# Editing a nanobody against a stress-response A/B barrel protein

A single glutamate projects from a helix of this bacterial stress-response A/B barrel domain-containing protein, and in the starting model the nanobody's CDR2 loop curled around it. Every structure and every verdict on binding here came from prediction, not measurement.

Target sequence: MTKHYGMFQFKEGVTEEEITLCFVTMKAMVGKIPGLLNMEYGPYDSTEGLNDGYTHGFIMDFESPEAREAYLPHPIHEEVKALVVPKLERVVVFDFNI

Starting nanobody: QVQLVESGGGVVQPGRSLRLSCAASGFTLIGLVLGWYRQAPGKQRELVARIFSLLGSANYADSVKGRFTISRDNSKNTMYLQMNSLKPEDTAVYYCAAIRSLGLLFASTYWGQGTQVTVSS

Predicted complex (target, then binder):
């Protein structure tokens, strides 16, 4: 199992509806891209405040590192990036196996 | 040469239908985010409908849900907007658009020149 973990900071002026659309569209890739098993996401909600300005996180489950590598250039993923990436101020990704 | 060309606009009475077409030349719509936007006099351009050409999901502005349907035919390199139950408030110039990812942090948008839709009694 490979975890594809990321955090987003959205540009100023991006609405909650636009943010929700981004994540719902990302989740729609589950079942359409081979080896992408699941995705979960949500806003930062801790009083600890150690989020470095990132406001939302997501985590995807891939069946293998090979499936994650095939996902990165996948045409459906590229389509979804065309919606999501222009709304981002910053993104960081941290992948790991379990 | 790369372009999007809209067609199918016109003047219609309220309650009638129109079908807009947008054909691409010089590039493929496959793998792009496809959309229809409109701009009424004195207003900002607004999204009407969007479809992901491969993923297949579609989104609509609240003002057109249930009346308008976006679709595409990848084999004809064309997207469509079926507009039913037209209202005077739908009067606008309609533009098609295609959005391409240009790598990690960039995207570009191709725009058509627009087609007028006028709904009046």
């Amino acid at each position: 199992m490979t975890k594809h973990y990321g955090m987003f900071q959205f540009k100023e002026g991006v609405t909650e509806e636009e943010i929700t659309l981004c994540f719902v569209t990302m989740k729609a890739m589950v079942g359409k891209i081979p080896g992408l098993l699941n995705m979960e996401y949500g806003p930062y909600d801790s009083t600890e405040g150690l989020n470095d300005g990132y406001t939302h996180g997501f985590i995807m489950d891939f069946e293998s590192p090979e499936a994650r590598e095939a996902y990165l250039p996948h045409p459906i993923h590229e389509e979804v990036k065309a919606l999501v990436v222009p709304k981002l101020e910053r993104v960081v990704v941290f992948d790991f196996n379990i | 040469q790369v372009q999007l060309v809209e067609s199918g606009g016109g003047v219609v009475q309220p309650g009638r239908s129109l079908r807009l077409s947008c054909a691409a030349s010089g590039f493929t719509l496959i793998g792009l985010v496809l959309g229809w936007y409109r701009q009424a006099p004195g207003k900002q351009r607004e999204l009407v409908a969007r479809i992901f050409s491969l993923l297949g999901s579609a989104n609509y502005a609240d003002s057109v849900k249930g009346r308008f349907t976006i679709s595409r035919d990848n084999s004809k390199n064309t997207m469509y907007l079926q507009m039913n139950s037209l209202k005077p408030e739908d009067t606008a110039v309609y533009y098609c658009a295609a959005i391409r990812s240009l790598g990690l942090l960039f995207a570009s948008t191709y725009w058509g020149q627009g087609t007028q839709v006028t709904v009046s009694s």

Residues are numbered sequentially along each chain, not by an antibody scheme, which makes that glutamate the target's Glu79.

## CDR2 and CDR3 along the target helix

Step 1 was F52L+S101A. In CDR2, Phe52 rested against the target's Thr25, Glu79 and Leu83, while Ser101 in CDR3 met target Ala82. The variant ranked better and became the current lead. Leu52 now touched target Glu79 and Val80, and Ala101 reached target Lys81 as well as Ala82. Compact nonpolar side chains may have fitted the helix more easily, though neither edit was tested alone.

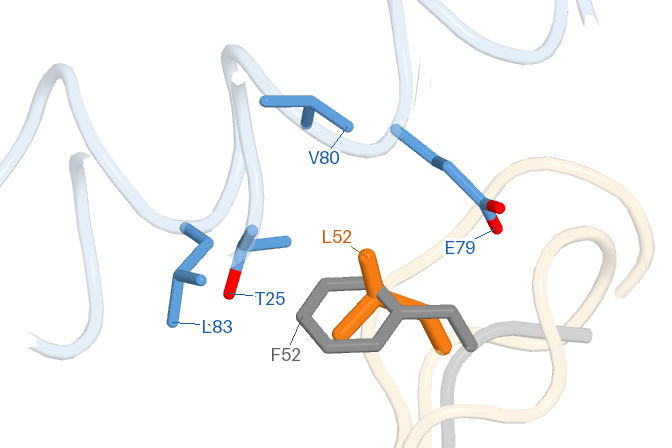
F52L, with the old side chain gray, the new one orange, and target Thr25, Glu79, Val80 and Leu83 blue. The close-ups each come from a single predicted structure, whose polar contacts are dashed; the text goes by what most predictions agree on, which may be fewer bonds.

Step 2, F106I, changed a CDR3 phenylalanine that only grazed target Val85. The ranking hardly moved, and the edit was dropped. Isoleucine made equally little contact, suggesting that neither side chain contributed much.

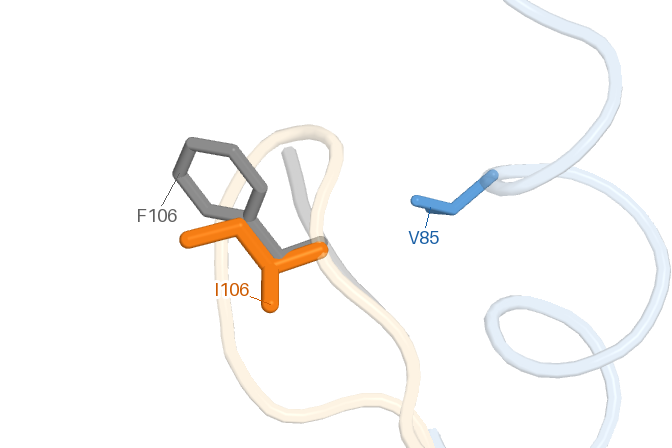
F106I beside target Val85.

Step 3 combined R50S+L54F in CDR2. Arg50 lay against target Leu83, near the like charge of Lys87, and Leu54 covered target Pro75, Ile76 and Glu79. The pair scored below the current lead. Ser50 found no lasting partner, while Phe54 kept the backbone hydrogen bond to Glu79 but packed only against Ile76. Lost packing at either position could account for the decline.

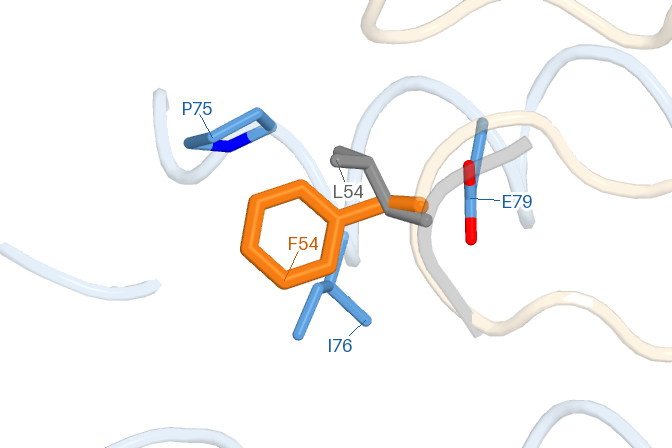
L54F with target Pro75, Ile76 and Glu79.

## Around Glu79

Step 4 was S53T+L54I. The binder's Ser53 hydrogen-bonded to target Glu79 through both backbone and side chain, next to Leu54 on its patch of helix. The modelled interaction got weaker. Ile54 retained leucine's partners, but Thr53 kept only the backbone bond. Threonine's extra methyl may have turned its hydroxyl away, although a cost from isoleucine's different branching could not be excluded.

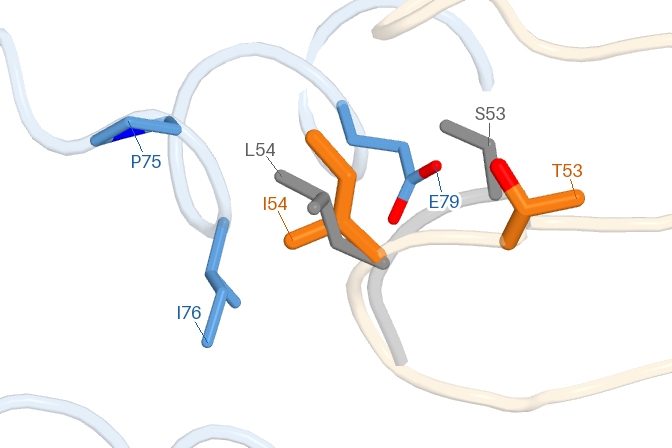
S53T+L54I with target Pro75, Ile76 and Glu79.

Step 5 introduced two histidines, G31H+L55H. Gly31 in CDR1 skimmed target Glu78 and Glu79, while Leu55 in CDR2 leaned on target Lys32 and Ile76 and bonded to Glu79 through its backbone. This variant ranked far worse. It could not be placed reliably on the target, so crowding or poor burial of either polar ring remained only a guess.

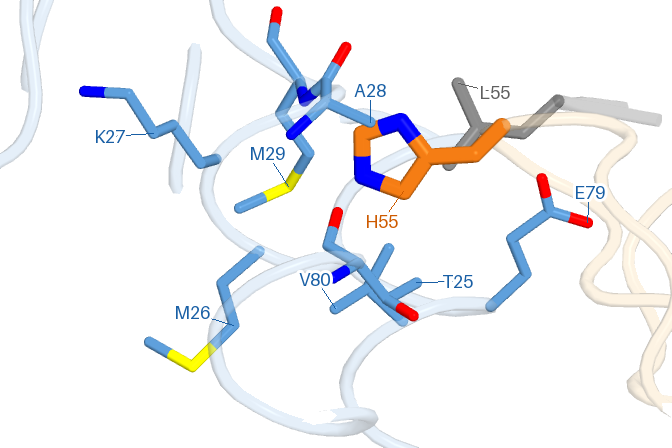
L55H laid onto the current lead's pose, near target Thr25, Ala28, Met29 and Glu79.

Step 6 made L54H alone, replacing the CDR2 leucine that spanned target Pro75, Ile76 and Glu79. It scored far below the current lead, and no dependable pose emerged. Proline and isoleucine offer a greasy surface, which probably suited leucine better than a polar ring.

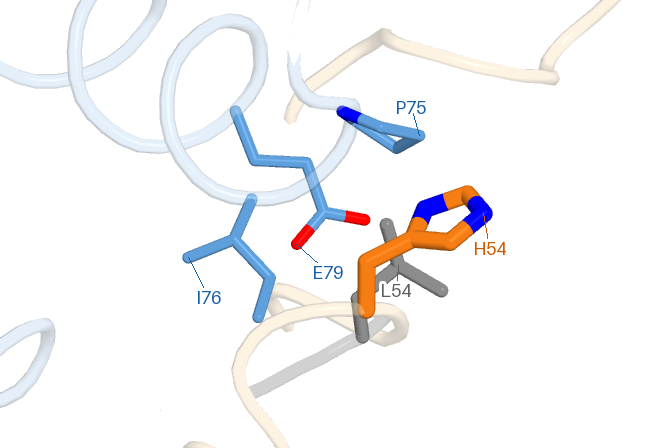
L54H with target Pro75, Ile76 and Glu79.

## From Ala82 to Val91

In step 7, R50S+R100N removed two binder arginines: Arg50, which contacted target Leu83, and Arg100 in CDR3, which brushed target Ala82. The modelled interaction became far weaker, leaving no trustworthy contacts to inspect. R50S had now appeared in two losing pairs, hinting that serine was too short there, but its partner edits may have been responsible.

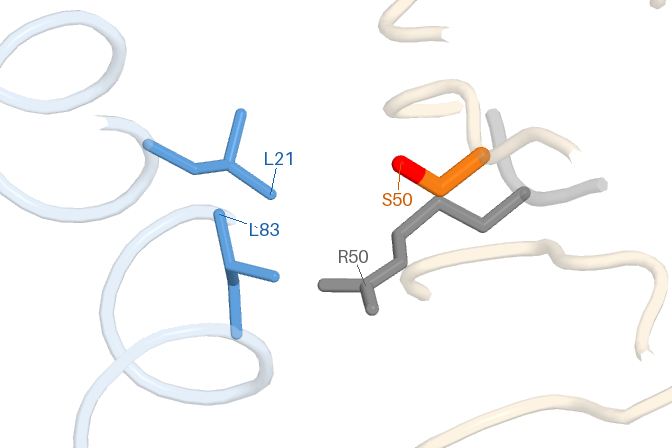
R50S near target Leu21 and Leu83.

Step 8, V33L, lengthened a CDR1 side chain that sat on target Ala82 and Leu83. It ranked better and was carried forward. Leu33 kept the same partners, and the binder's Gly31 gained a backbone-to-backbone hydrogen bond with target Glu79, although Leu52 and Ala101 let go of target Val80 and Ala82, respectively. The extra carbon may have filled the nonpolar patch more fully and settled CDR1 against the helix.

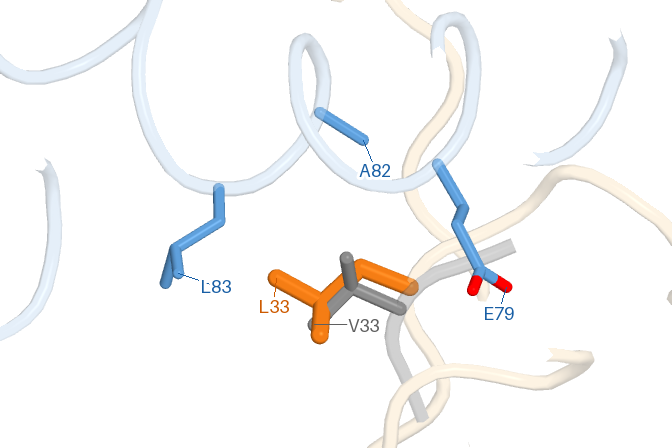
V33L with target Glu79, Ala82 and Leu83.

Step 9 paired R50Q+L104G. Arg50 still lay on target Leu83 near Lys87, and Leu104 in CDR3 touched Val91 on a target strand. The variant scored above the current lead and replaced it. Both new residues made only glancing contact, but the binder's Leu105 gained packing against target Val85 and Leu88. Glutamine may have relieved repulsion from Lys87, or glycine may have freed CDR3 to seat its neighbor; the pair did not separate these ideas.

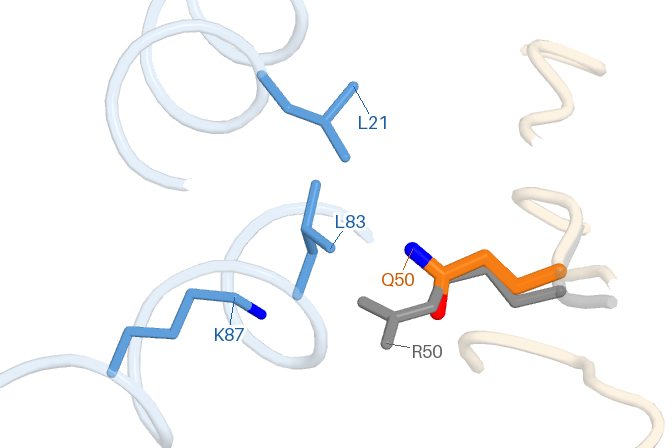
R50Q with target Leu21, Leu83 and Lys87.

Step 10 was A107Y, at a CDR3 alanine that scarcely reached target Pro86. The modelled interaction got stronger, and the edit joined the current lead. Tyr107 lay against Pro86, while the binder's Leu105 gave up contacts with target Val85 and Arg90. Aromatic rings pack well on proline, which plausibly explained the gain.

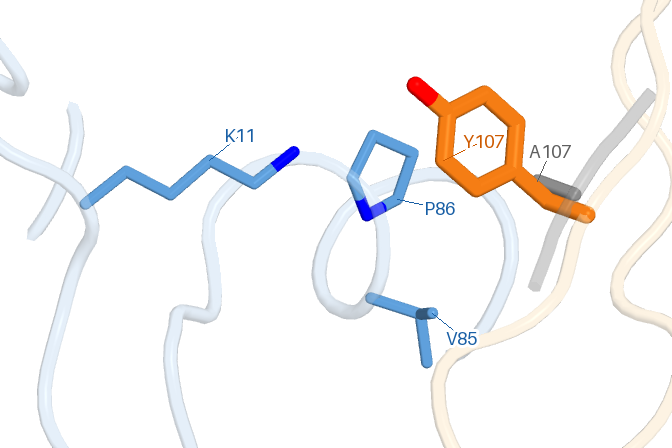
A107Y with target Lys11, Val85 and Pro86.

## Lys81 and Glu79

Step 11 made N59Y+A101D. Asn59 in CDR2 touched target Leu21, and Ala101 in CDR3 rested on target Lys81. The result ranked worse. Both contacts survived, and Tyr59 even added a hydrogen bond to target Thr25 while Asp101 formed a salt bridge with Lys81. The contacts therefore did not explain the loss, though stripping water from polar groups can cost more than their new bonds repay.

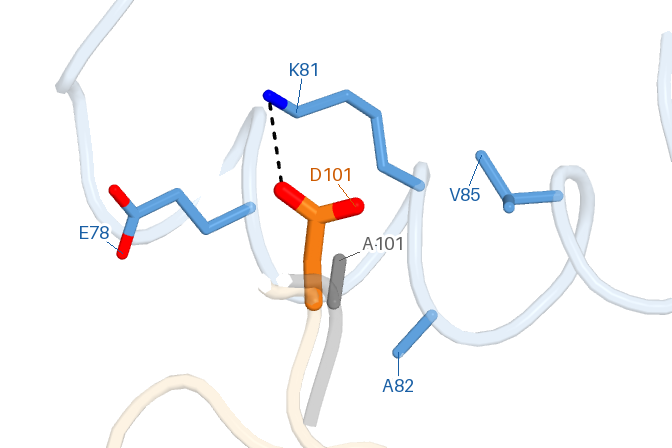
A101D with target Glu78, Lys81, Ala82 and Val85.

Step 12, S53D+L54N, changed two CDR2 residues that both hydrogen-bonded to target Glu79, the leucine also covering Pro75 and Ile76. It scored far below the current lead and yielded no reliable pose. Aspartate would presumably be repelled by the glutamate, and asparagine would offer less nonpolar surface than leucine.

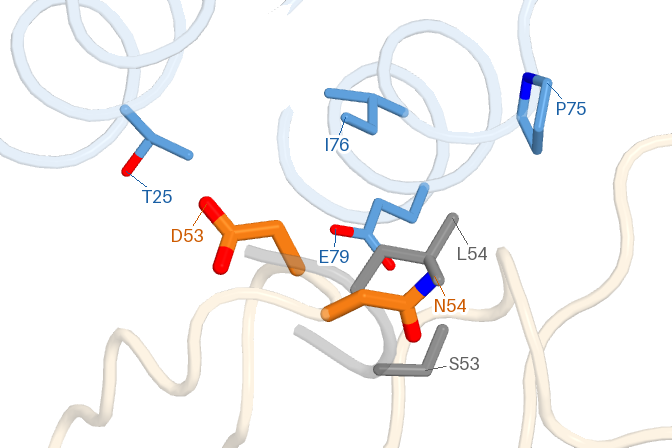
S53D+L54N laid onto the current lead's pose, with target Thr25, Pro75, Ile76 and Glu79.

Step 13 brought R100I+G104E to CDR3, where Arg100 and Gly104 lightly touched target Ala82 and Val85, respectively. The modelled interaction weakened. Ile100 stayed peripheral and Glu104 formed a salt bridge with target Lys81, but the binder's Gly31 lost its bond to Glu79 and Leu105 came off target Leu88. Reaching for the lysine, or simply losing glycine's flexibility, may have displaced more useful contacts.

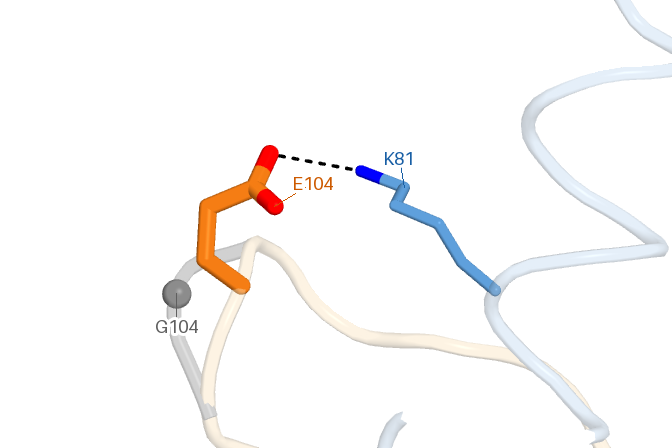
G104E beside target Lys81.

## CDR1 and CDR2 across the helices

Step 14 was L52R, at the CDR2 leucine lodged between target Thr25 and Glu79. The variant ranked far worse and could not be positioned with confidence. Although arginine might seem a natural partner for glutamate, this spot had accepted only the nonpolar phenylalanine and leucine, and probably could not accommodate a long, charged side chain.

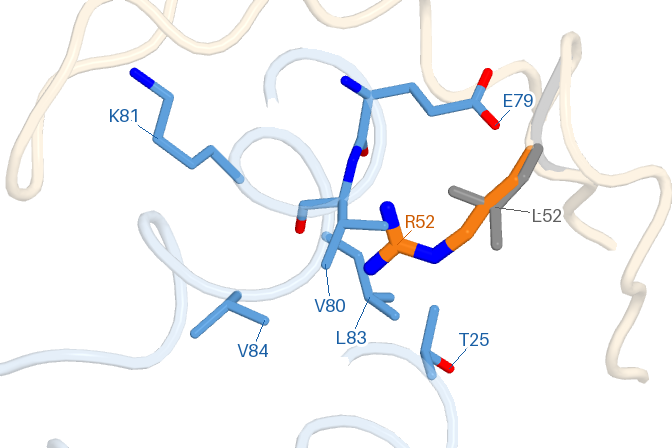
L52R laid onto the current lead's pose, near target Thr25, Glu79, Val80 and Leu83.

In step 15, N59D put a charge on the CDR2 residue touching target Leu21. It scored about level with the current lead, which kept asparagine. Asp59 held the same contact, perhaps because the two side chains have nearly the same shape.

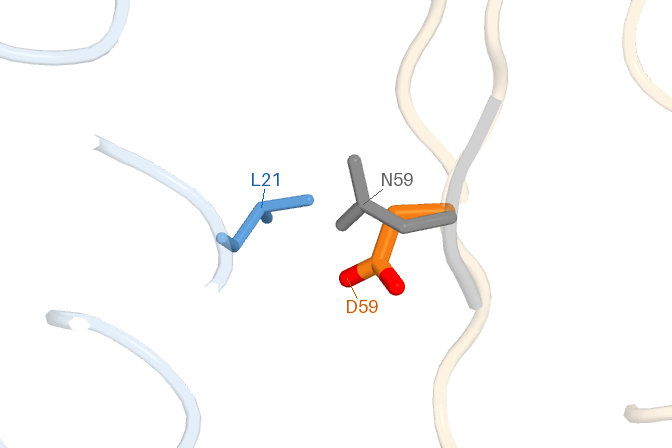
N59D beside target Leu21.

Step 16, L32K, altered a CDR1 leucine at the fringe of target Glu79. The modelled interaction was essentially unchanged, and the edit was not kept. The new lysine stayed just as marginal, apparently not placed to form a salt bridge.

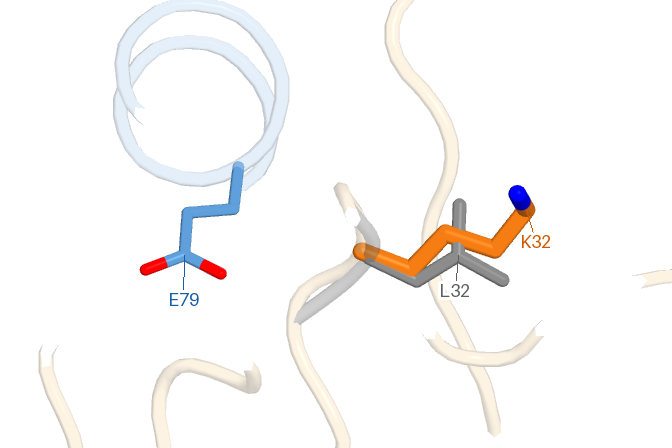
L32K near target Glu79.

Step 17 was L55K, replacing the CDR2 leucine that lay on target Lys32 and Ile76 and offered its backbone to Glu79. It ranked far worse, with no credible pose. Like charge near the target's lysine may have contributed, but loss of nonpolar packing would also fit the earlier variant with histidine here.

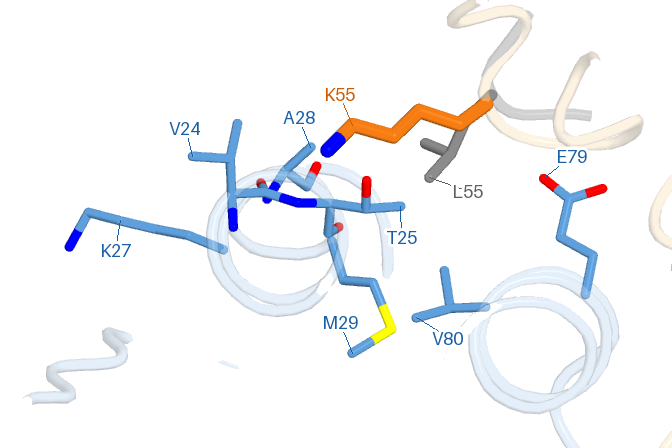
L55K laid onto the current lead's pose, near target Thr25, Lys27, Ala28 and Glu79.

## The interface as a whole

The best design was the lead from step 10, carrying V33L+R50Q+F52L+S101A+L104G+A107Y. It ranked far better than the start, and its interface was predicted with confidence.

Final nanobody: QVQLVESGGGVVQPGRSLRLSCAASGFTLIGLLLGWYRQAPGKQRELVAQILSLLGSANYADSVKGRFTISRDNSKNTMYLQMNSLKPEDTAVYYCAAIRALGGLFYSTYWGQGTQVTVSS

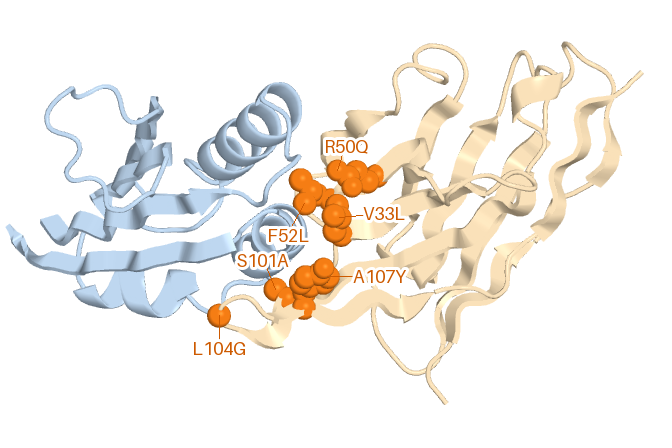
The final complex, with the target pale blue, the binder pale orange and the side chains that differ from the start as orange spheres.

The predictions favored a binder that held target Glu79 with neutral hydrogen bonds, from the backbones of Gly31, Ser53, Leu54 and Leu55 and from the Ser53 hydroxyl. Around that anchor they favored leucines at binder positions 33, 52, 54 and 55, covering the target's helices. In CDR3 they favored tyrosine at 107 against target Pro86, and the best design kept 101 and 104 small, with Leu105 on target Leu88 and Val91. Support for those small residues, for Leu52 over phenylalanine and for neutral Gln50 came only from paired edits.

The predictions most strongly disfavored variants with polar or charged replacements for the CDR2 leucines. Variants with salt bridges to target Lys81 also ranked worse, as did both with serine at binder position 50, while the single edits at 32, 59 and 106 made little difference. Overall, the models preferred well-fitted nonpolar side chains around a hydrogen-bonded glutamate to added charge pairs.